# Fitting a helical minibinder to a plant glutaredoxin

A phenylalanine in the N-terminal loop was the most distinctive residue of this site on a flowering-plant glutaredoxin. The starting binder, 94 residues long, held its ring between helices 1 and 3. Every structure and binding outcome here came from a computational prediction, and none was measured.

Target sequence: MGSIFSSQKSKEEREMALNKAKETASSAPVVVFSKTYCGYCKRVKDLFNQLSAAYKVIELDEESDGADIQAALAEWTGQKTVPNVFIAGKHIGGCDSVLAKHQAGQLTSLLTDAGAIANNSAQL

Starting binder, the first working design: SQQEAQEAELLRLLMQLNGLIDRLQDNYDHWEDAGPGDKRKLAREMREVIRQINRKIRQIRRLLRRYGMRNSQLGRELQVLIRRYRRIRRENPQ

Computed backbone of the complex, before any changes:
């Protein structure tokens, strides 16, 4: 019987976590892999709320397989941190990446194209 | 039973300790890319999390001793977590 807190995982367990991470990342127009205590995660959520964007949150610290999912995300995307943000199934990055896209004027169009916010072109 | 209640209590505390260690690792993972202001905030959070980890380890050790469970599976789980904690601290001396 292995340790409850052991980090060793079988190939099958890693493949299951990877498949789940990919399915989850594509499950909504915006998906944020998050932890409940994470200040950077709050900053990203606050920005999406300010833009009236719909987003799905997975709180990895509340999931029984959250550590496995986070490891799978790191293997798949190269990013080990939360928030880990996907828009239209595409990896955007962490807090800094999302904020940079916003400051460059690119985030609203990404969110609109993904269907996460209403098209506001009538406000021009 | 009393033993089952004691074991459930210890497992809850070990889960809390594991969560604190994860939080410390998350802070270190953000450190490399953080600017100076964010680094100061991360450092404050790391110090507080480390204090909580140390208190939790002492609490669990006292209970393991009190319940006669130092050589139990739960005692071995504590050692797994302590080894992980020490590795994180050694590799990230911030």
């Amino acid at each position: 019987m292995g340790s409850i807190f052991s980090s060793q995982k079988s190939k099958e367990e890693r493949e299951m976590a990877l498949n789940k991470a990919k399915e989850t990342a594509s499950s909504a127009p915006v998906v944020v892999f998050s932890k409940t205590y994470c200040g950077y995660c709050k900053r990203v959520k606050d920005l999406f709320n300010q833009l009236s964007a719909a987003y799905k949150v997975i709180e990895l610290d509340e999931e029984s397989d959250g550590a496995d999912i986070q490891a799978a995300l790191a293997e798949w995307t190269g990013q080990k941190t939360v928030p880990n943000v996907f828009i239209a199934g595409k990896h955007i990055g962490g807090c800094d990446s999302v904020l940079a896209k916003h400051q460059a004027g690119q985030l609203t169009s990404l969110l609109t194209d993904a269907g996460a916010i209403a098209n506001n072109s009538a406000q021009l | 039973s009393q033993q089952e209640a004691q074991e459930a209590e210890l497992l809850r505390l070990l889960m809390q300790l594991n969560g604190l260690i994860d939080r410390l690792q998350d802070n270190y993972d953000h450190w490399e890319d953080a600017g100076p202001g964010d680094k100061r905030k991360l450092a404050r959070e790391m110090r507080e999390v480390i204090r909580q980890i140390n208190r939790k380890i002492r609490q669990i050790r006292r209970l393991l001793r009190r319940y006669g469970m130092r050589n139990s599976q739960l005692g071995r789980e504590l050692q797994v977590l302590i080894r992980r904690y020490r590795r994180i601290r050694r590799e990230n001396p911030q």

## 1. Leu11→Tyr + Asp29→Arg + His30→Tyr

On binder helix 1, Leu11 grazed target Ile4, Asp29 formed a salt bridge with target Lys80, and His30 lay against target Tyr40 and Thr81 while hydrogen-bonding to the Val82 backbone. Owing to these edits, the predicted complex weakened sharply. No reliable pose emerged, and the loss could not be assigned to any one edit.

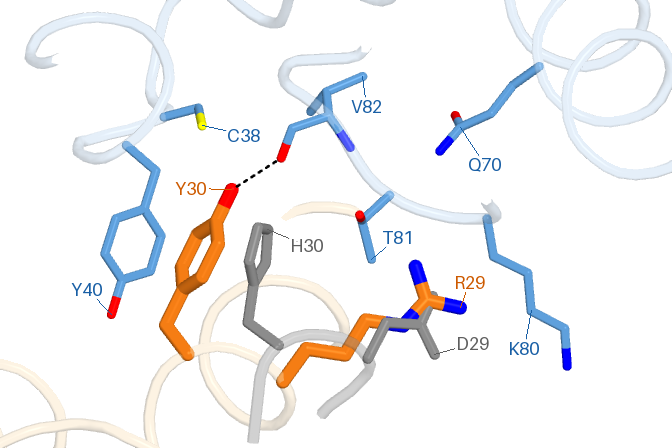
His30→Tyr and Asp29→Arg near target Tyr40, Lys80 and Val82, with old side chains gray, new ones orange and target residues blue. Here and below, any dashes link polar atoms that lie close in one sampled model; the description keeps to bonds found in a majority of the models.

## 2. His30→Asn

This edit removed the ring that met target Tyr40, Thr81 and Val82. The candidate was predicted to be affinity-lowering. Asn30 retained only Tyr40, to which binder Asp38 gained a hydrogen bond. The smaller amide probably could not reach the target backbone as histidine had.

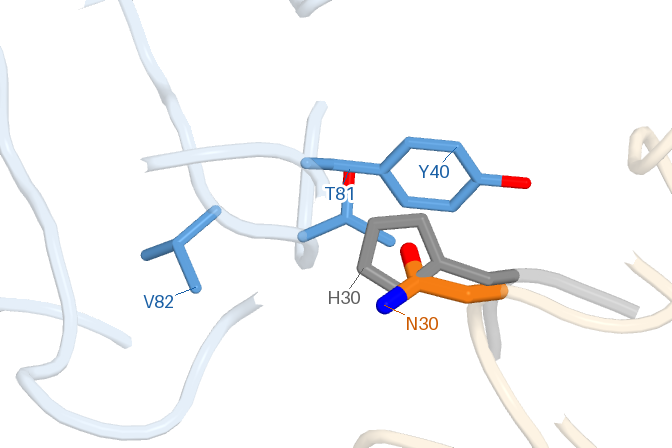
His30→Asn beside target Tyr40, Thr81 and Val82.

## 3. Asp26→Glu + Val80→Met + Leu81→Asn

Binder Asp26, on helix 1, paired with target Lys35 and hydrogen-bonded to Tyr37. On helix 3, Val80 brushed target Ser3 and Phe5, and Leu81 rested against Phe5. The variant's modelled grip was far looser than before, with no convincing placement. A longer acid or a polar amide beside the phenyl ring could each have contributed.

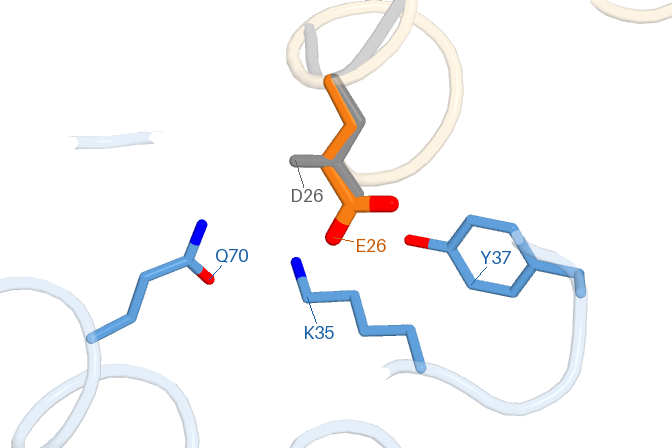
Asp26→Glu, superimposed on the earlier design's pose, with target Lys35, Tyr37 and Gln70.

## 4. Asp26→Thr + His30→Tyr + Asp38→Val

Binder Asp26 had engaged target Lys35 and Tyr37, His30 the patch around target Tyr40, and Asp38, on helix 2, target Arg43. With these edits, the computed complex weakened greatly and had no settled arrangement. Removing the acids that faced Lys35 and Arg43 was a plausible cause, though inseparable from the histidine edit.

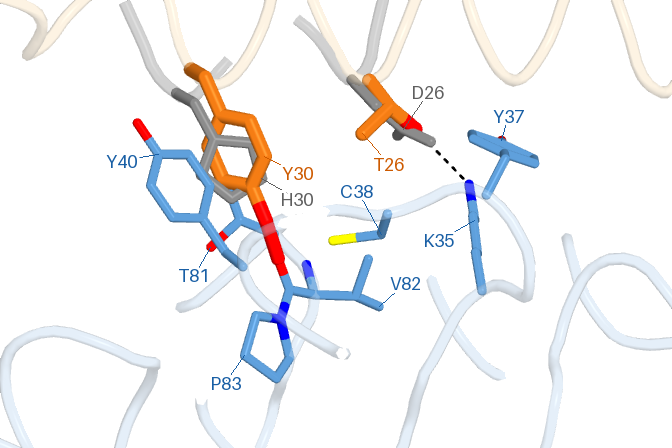
His30→Tyr and Asp26→Thr near target Lys35, Tyr37, Tyr40 and Val82.

## 5. Asp22→Glu + Asp29→Gly + Leu42→Met

Binder Asp22 and Leu42 only skimmed target Tyr37 and Tyr40, respectively, while Asp29 paired with target Lys80. The prediction classed this candidate as strongly affinity-lowering and could not place it reliably. Glycine may have destabilized helix 1, but it was not tested alone.

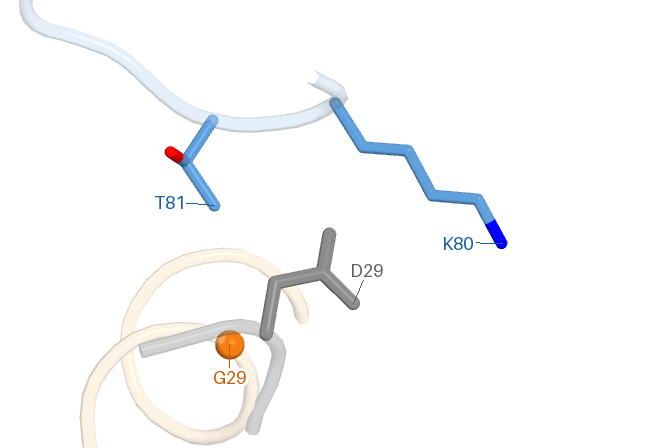
Asp29→Gly beside target Lys80 and Thr81.

## 6. Arg23→Met

Arg23, on binder helix 1, leaned against target Tyr37. The variant's predicted grip was looser than the working design's. Met23 still met the same ring, so the contacts did not explain the loss.

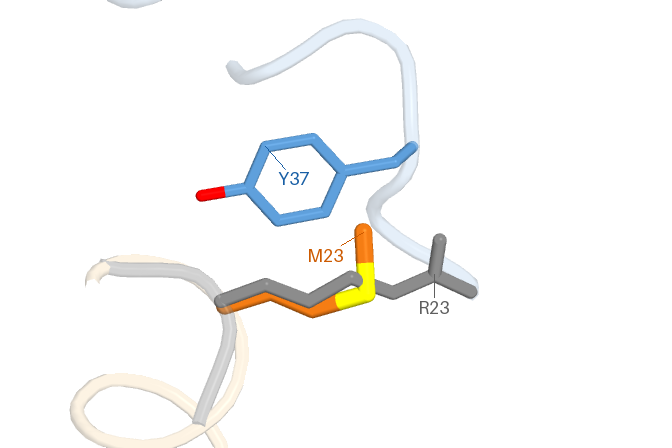
Arg23→Met against target Tyr37.

## 7. Glu77→Asp

Glu77, on binder helix 3, ran along target Ser3, Ile4 and Phe5, hydrogen-bonding to Ser3 and the Ile4 backbone. After the edit, the modelled complex held about as before, and the working design kept glutamate. Asp77 lost Ile4 but preserved the Ser3 bond and Phe5 contact, which apparently sufficed.

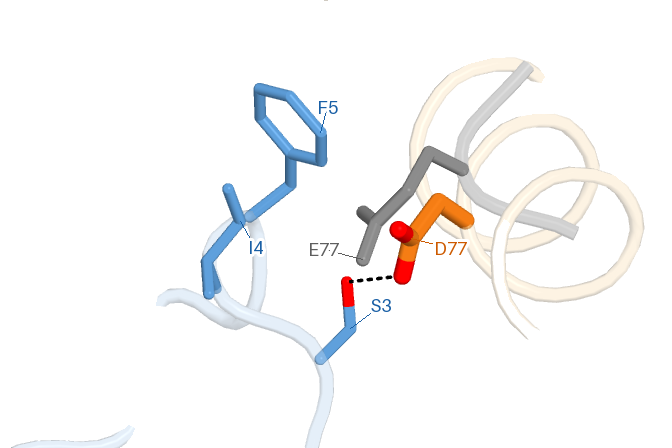
Glu77→Asp alongside target Ser3, Ile4 and Phe5.

## 8. Asp26→Gln

The binder acid that engaged target Lys35 and Tyr37 became a longer, neutral amide. This candidate was computed to be severely affinity-lowering, leaving no trustworthy pose. Glutamine can hydrogen-bond but cannot form a salt bridge, so the position probably depended on charge, short reach or both.

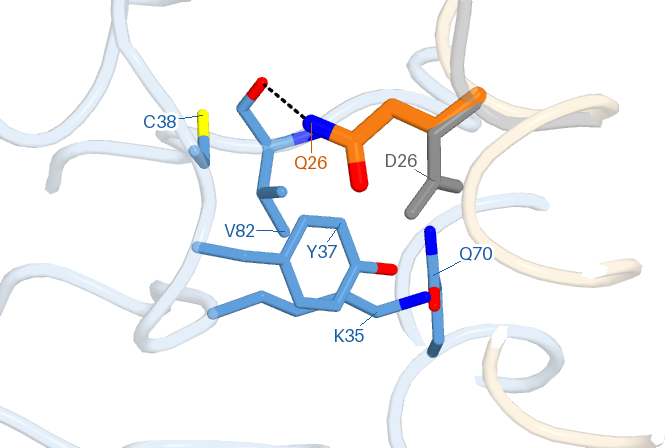
Asp26→Gln near target Lys35, Tyr37 and Gln70.

## 9. Asp29→Trp

Binder Asp29 lay against target Lys80 and paired with its charge. The variant's predicted grip was tighter than before, and it became the working design. Trp29 gave up the salt bridge but stayed against Lys80, where a broad indole plausibly suited the lysine's long hydrocarbon stem. Elsewhere, binder Asp26 gained a hydrogen bond to target Gln70, and binder Glu77 one to the target's Phe5 backbone, suggesting better seating overall.

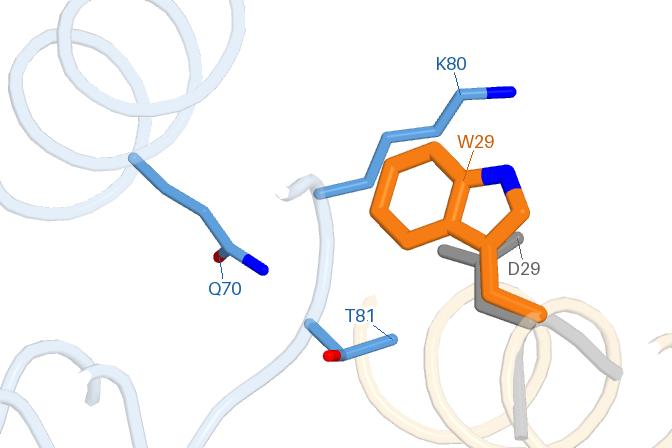
Asp29→Trp with target Gln70, Lys80 and Thr81.

## 10. Asp26→Gly + Leu42→Ser + Leu81→Ile

In the Trp29 working design, Asp26 engaged target Lys35, Tyr37 and Gln70, Leu42 grazed target Tyr40, and Leu81 met target Phe5. Owing to these edits, the modelled complex weakened drastically and lost any definite pose. That fitted a need for Asp26, although the other edits may have added to the damage.

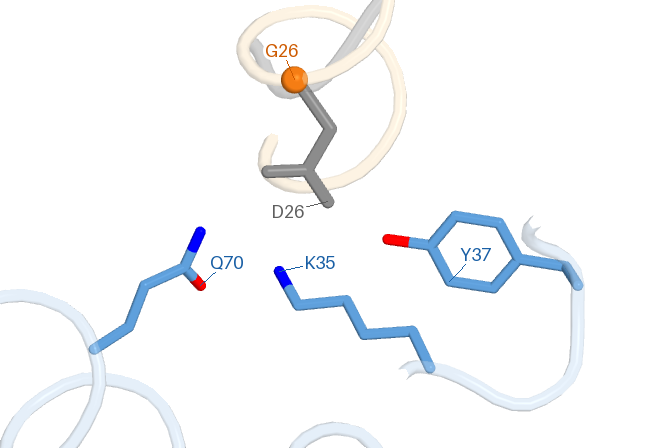
Asp26→Gly, overlaid on the earlier design's pose, with target Lys35, Tyr37 and Gln70.

## 11. Arg23→Trp + His30→Thr + Glu77→Tyr

Binder Arg23 had touched target Tyr37, His30 the target's Tyr40 patch, and Glu77 its N-terminal loop. The combination was predicted to lower affinity greatly. Without a dependable pose, these widely separated disturbances could not be disentangled.

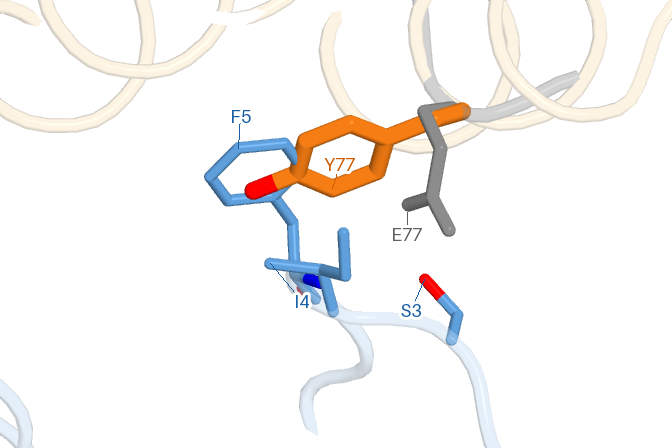
Glu77→Tyr, laid onto the earlier design's pose, beside target Ser3, Ile4 and Phe5.

## 12. Leu11→Val + Asn18→Glu + Leu81→Phe

Binder Leu11 scarcely reached target Ile4, whereas Asn18 and Leu81 both bordered target Phe5. This variant's computed grip was much looser, and its placement uncertain. Added charge and bulk may have spoiled the niche around the phenyl ring.

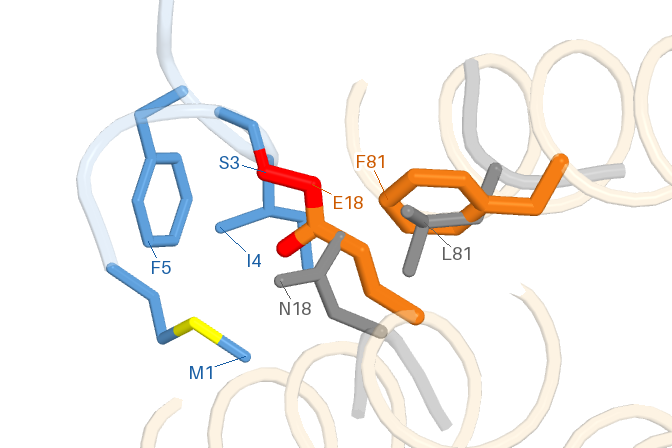
Asn18→Glu and Leu81→Phe near target Ile4 and Phe5.

## 13. Asn18→Met + His30→Ala + Val80→Tyr

In the working design, Asn18 and Val80 both pressed on target Phe5, and His30 spanned target Tyr40, Thr81 and Val82. With these edits, the predicted complex weakened severely, giving no credible pose. Tyrosine might have crowded Phe5 while alanine left Tyr40 uncovered, but neither effect was isolated.

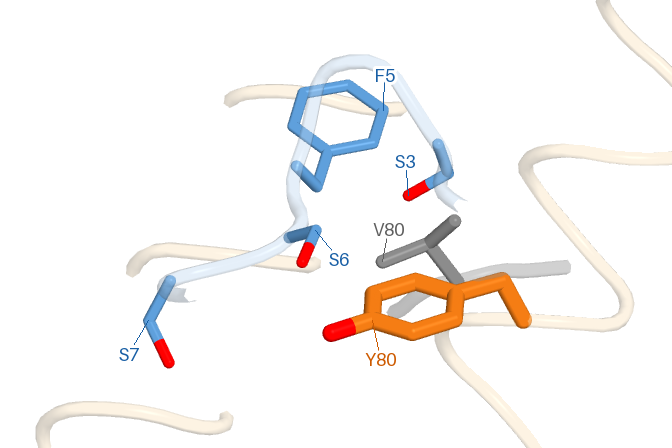
Val80→Tyr near target Ser3, Phe5 and Ser6.

## 14. Trp29→Tyr + His30→Ile + Val80→Trp

Binder Trp29 had covered target Lys80, His30 had bonded to the target's Val82 backbone, and Val80 had adjoined target Phe5. The candidate was modelled as strongly affinity-lowering, with no clear binding arrangement. Lost polarity at binder position 30 and excess bulk at 80 were both possible reasons.

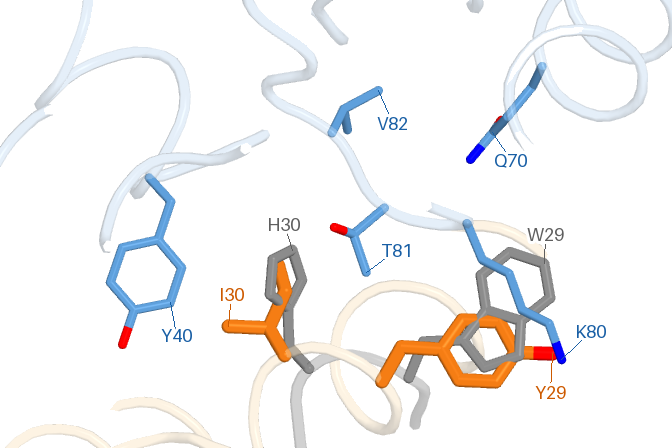
His30→Ile and Trp29→Tyr with target Tyr40, Lys80 and Val82.

## 15. Glu77→Asp

This edit returned with Trp29 in place, where binder Glu77 bonded to target Ser3 and the backbones of Ile4 and Phe5. The predicted grip was about as tight as before, and glutamate stayed. Asp77 lost the backbone bonds but kept the Ser3 bond and Phe5 contact, while binder Val80 settled against Ser3. The backbone bonds therefore seemed dispensable.

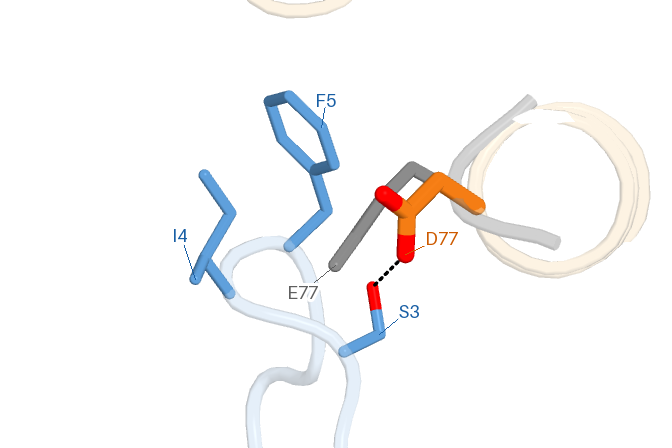
Glu77→Asp beside target Ser3, Ile4 and Phe5.

## 16. Val80→Ile

Binder Val80 sat against target Phe5. After this edit, the computed complex remained about as strong, so the working design retained valine. Ile80 met the same ring, and its extra carbon appeared to fit without adding much.

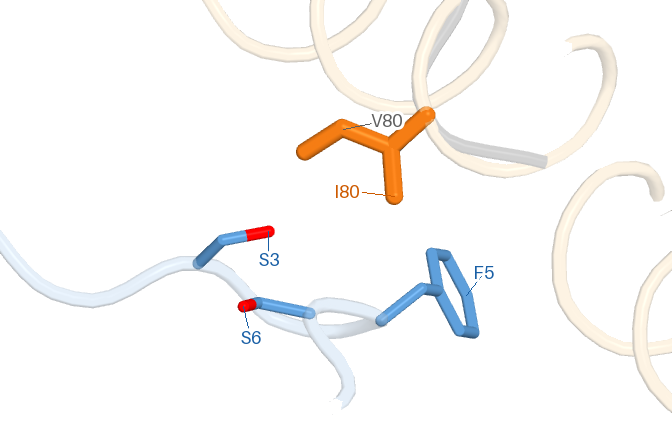
Val80→Ile near target Ser3, Phe5 and Ser6.

## 17. Asn27→Tyr + His30→Asn + Val80→Ile

Asn27, on binder helix 1, had no consistent partner, His30 met target Tyr40, Thr81 and Val82, and Val80 touched target Phe5. The candidate was predicted to be affinity-enhancing, and all three edits entered the working design.

Tyr27 now lay against target Tyr37, Asn30 retained only target Tyr40, and Ile80 stayed on target Phe5. Binder Asp38 also nestled against Tyr40 and hydrogen-bonded to it. The new aromatic pairing was an attractive explanation, since Val80→Ile alone had been neutral and His30→Asn had hurt the starting binder. However, Asn27→Tyr was never tried alone, so the gain belonged to the combination.

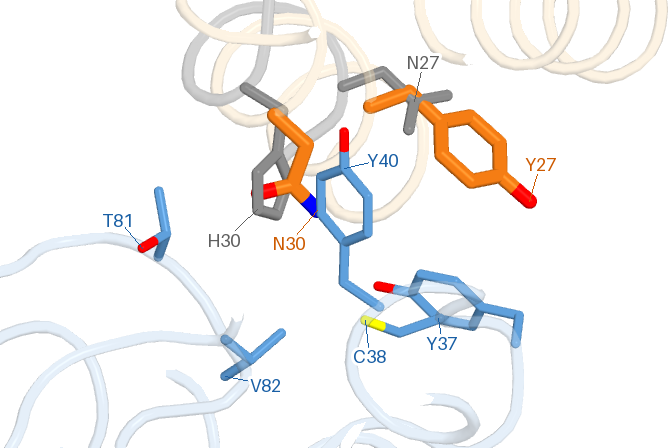
His30→Asn and Asn27→Tyr with target Tyr37, Tyr40, Thr81 and Val82.

## The resulting design and the target's preferences

The best design was candidate 17, carrying Asn27→Tyr + Asp29→Trp + His30→Asn + Val80→Ile. It was predicted to bind far better than the start, with a confidently modelled interface.

Final sequence: SQQEAQEAELLRLLMQLNGLIDRLQDYYWNWEDAGPGDKRKLAREMREVIRQINRKIRQIRRLLRRYGMRNSQLGRELQILIRRYRRIRRENPQ

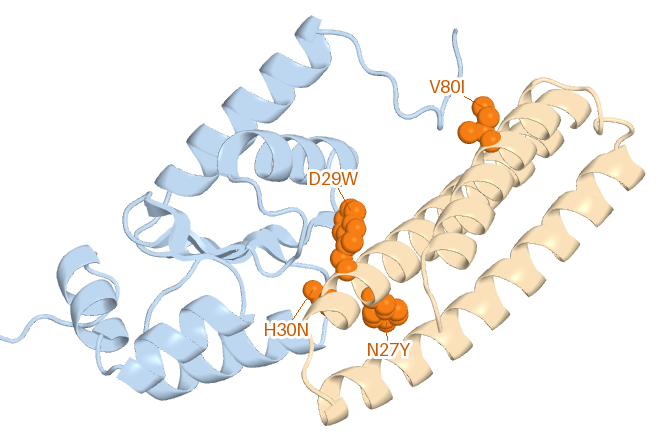
The whole final complex, with the target pale blue, the binder pale orange and side chains that differ from the start as orange spheres.

The predictions favored a largely nonpolar cradle for target Phe5, built from binder Leu14, Met15, Asn18, Leu81 and either valine or isoleucine at 80. Beside it, either acid at binder position 77 served to hydrogen-bond to target Ser3.

Across the rest of the site, they favored binder Asp26 facing target Lys35, Tyr37 and Gln70, arginine over methionine at binder position 23, and tryptophan over aspartate against target Lys80. The best combination also put binder Tyr27 on target Tyr37, and binder Asn30 and Asp38 on target Tyr40, with Asp38 still paired to target Arg43. Asparagine at 30 fared well only in that company.

The clearest thing to avoid was replacing binder Asp26, since every candidate that did so lost its predicted pose. Large aromatics at binder positions 80 and 81 also looked risky, although they were only ever tried alongside other edits.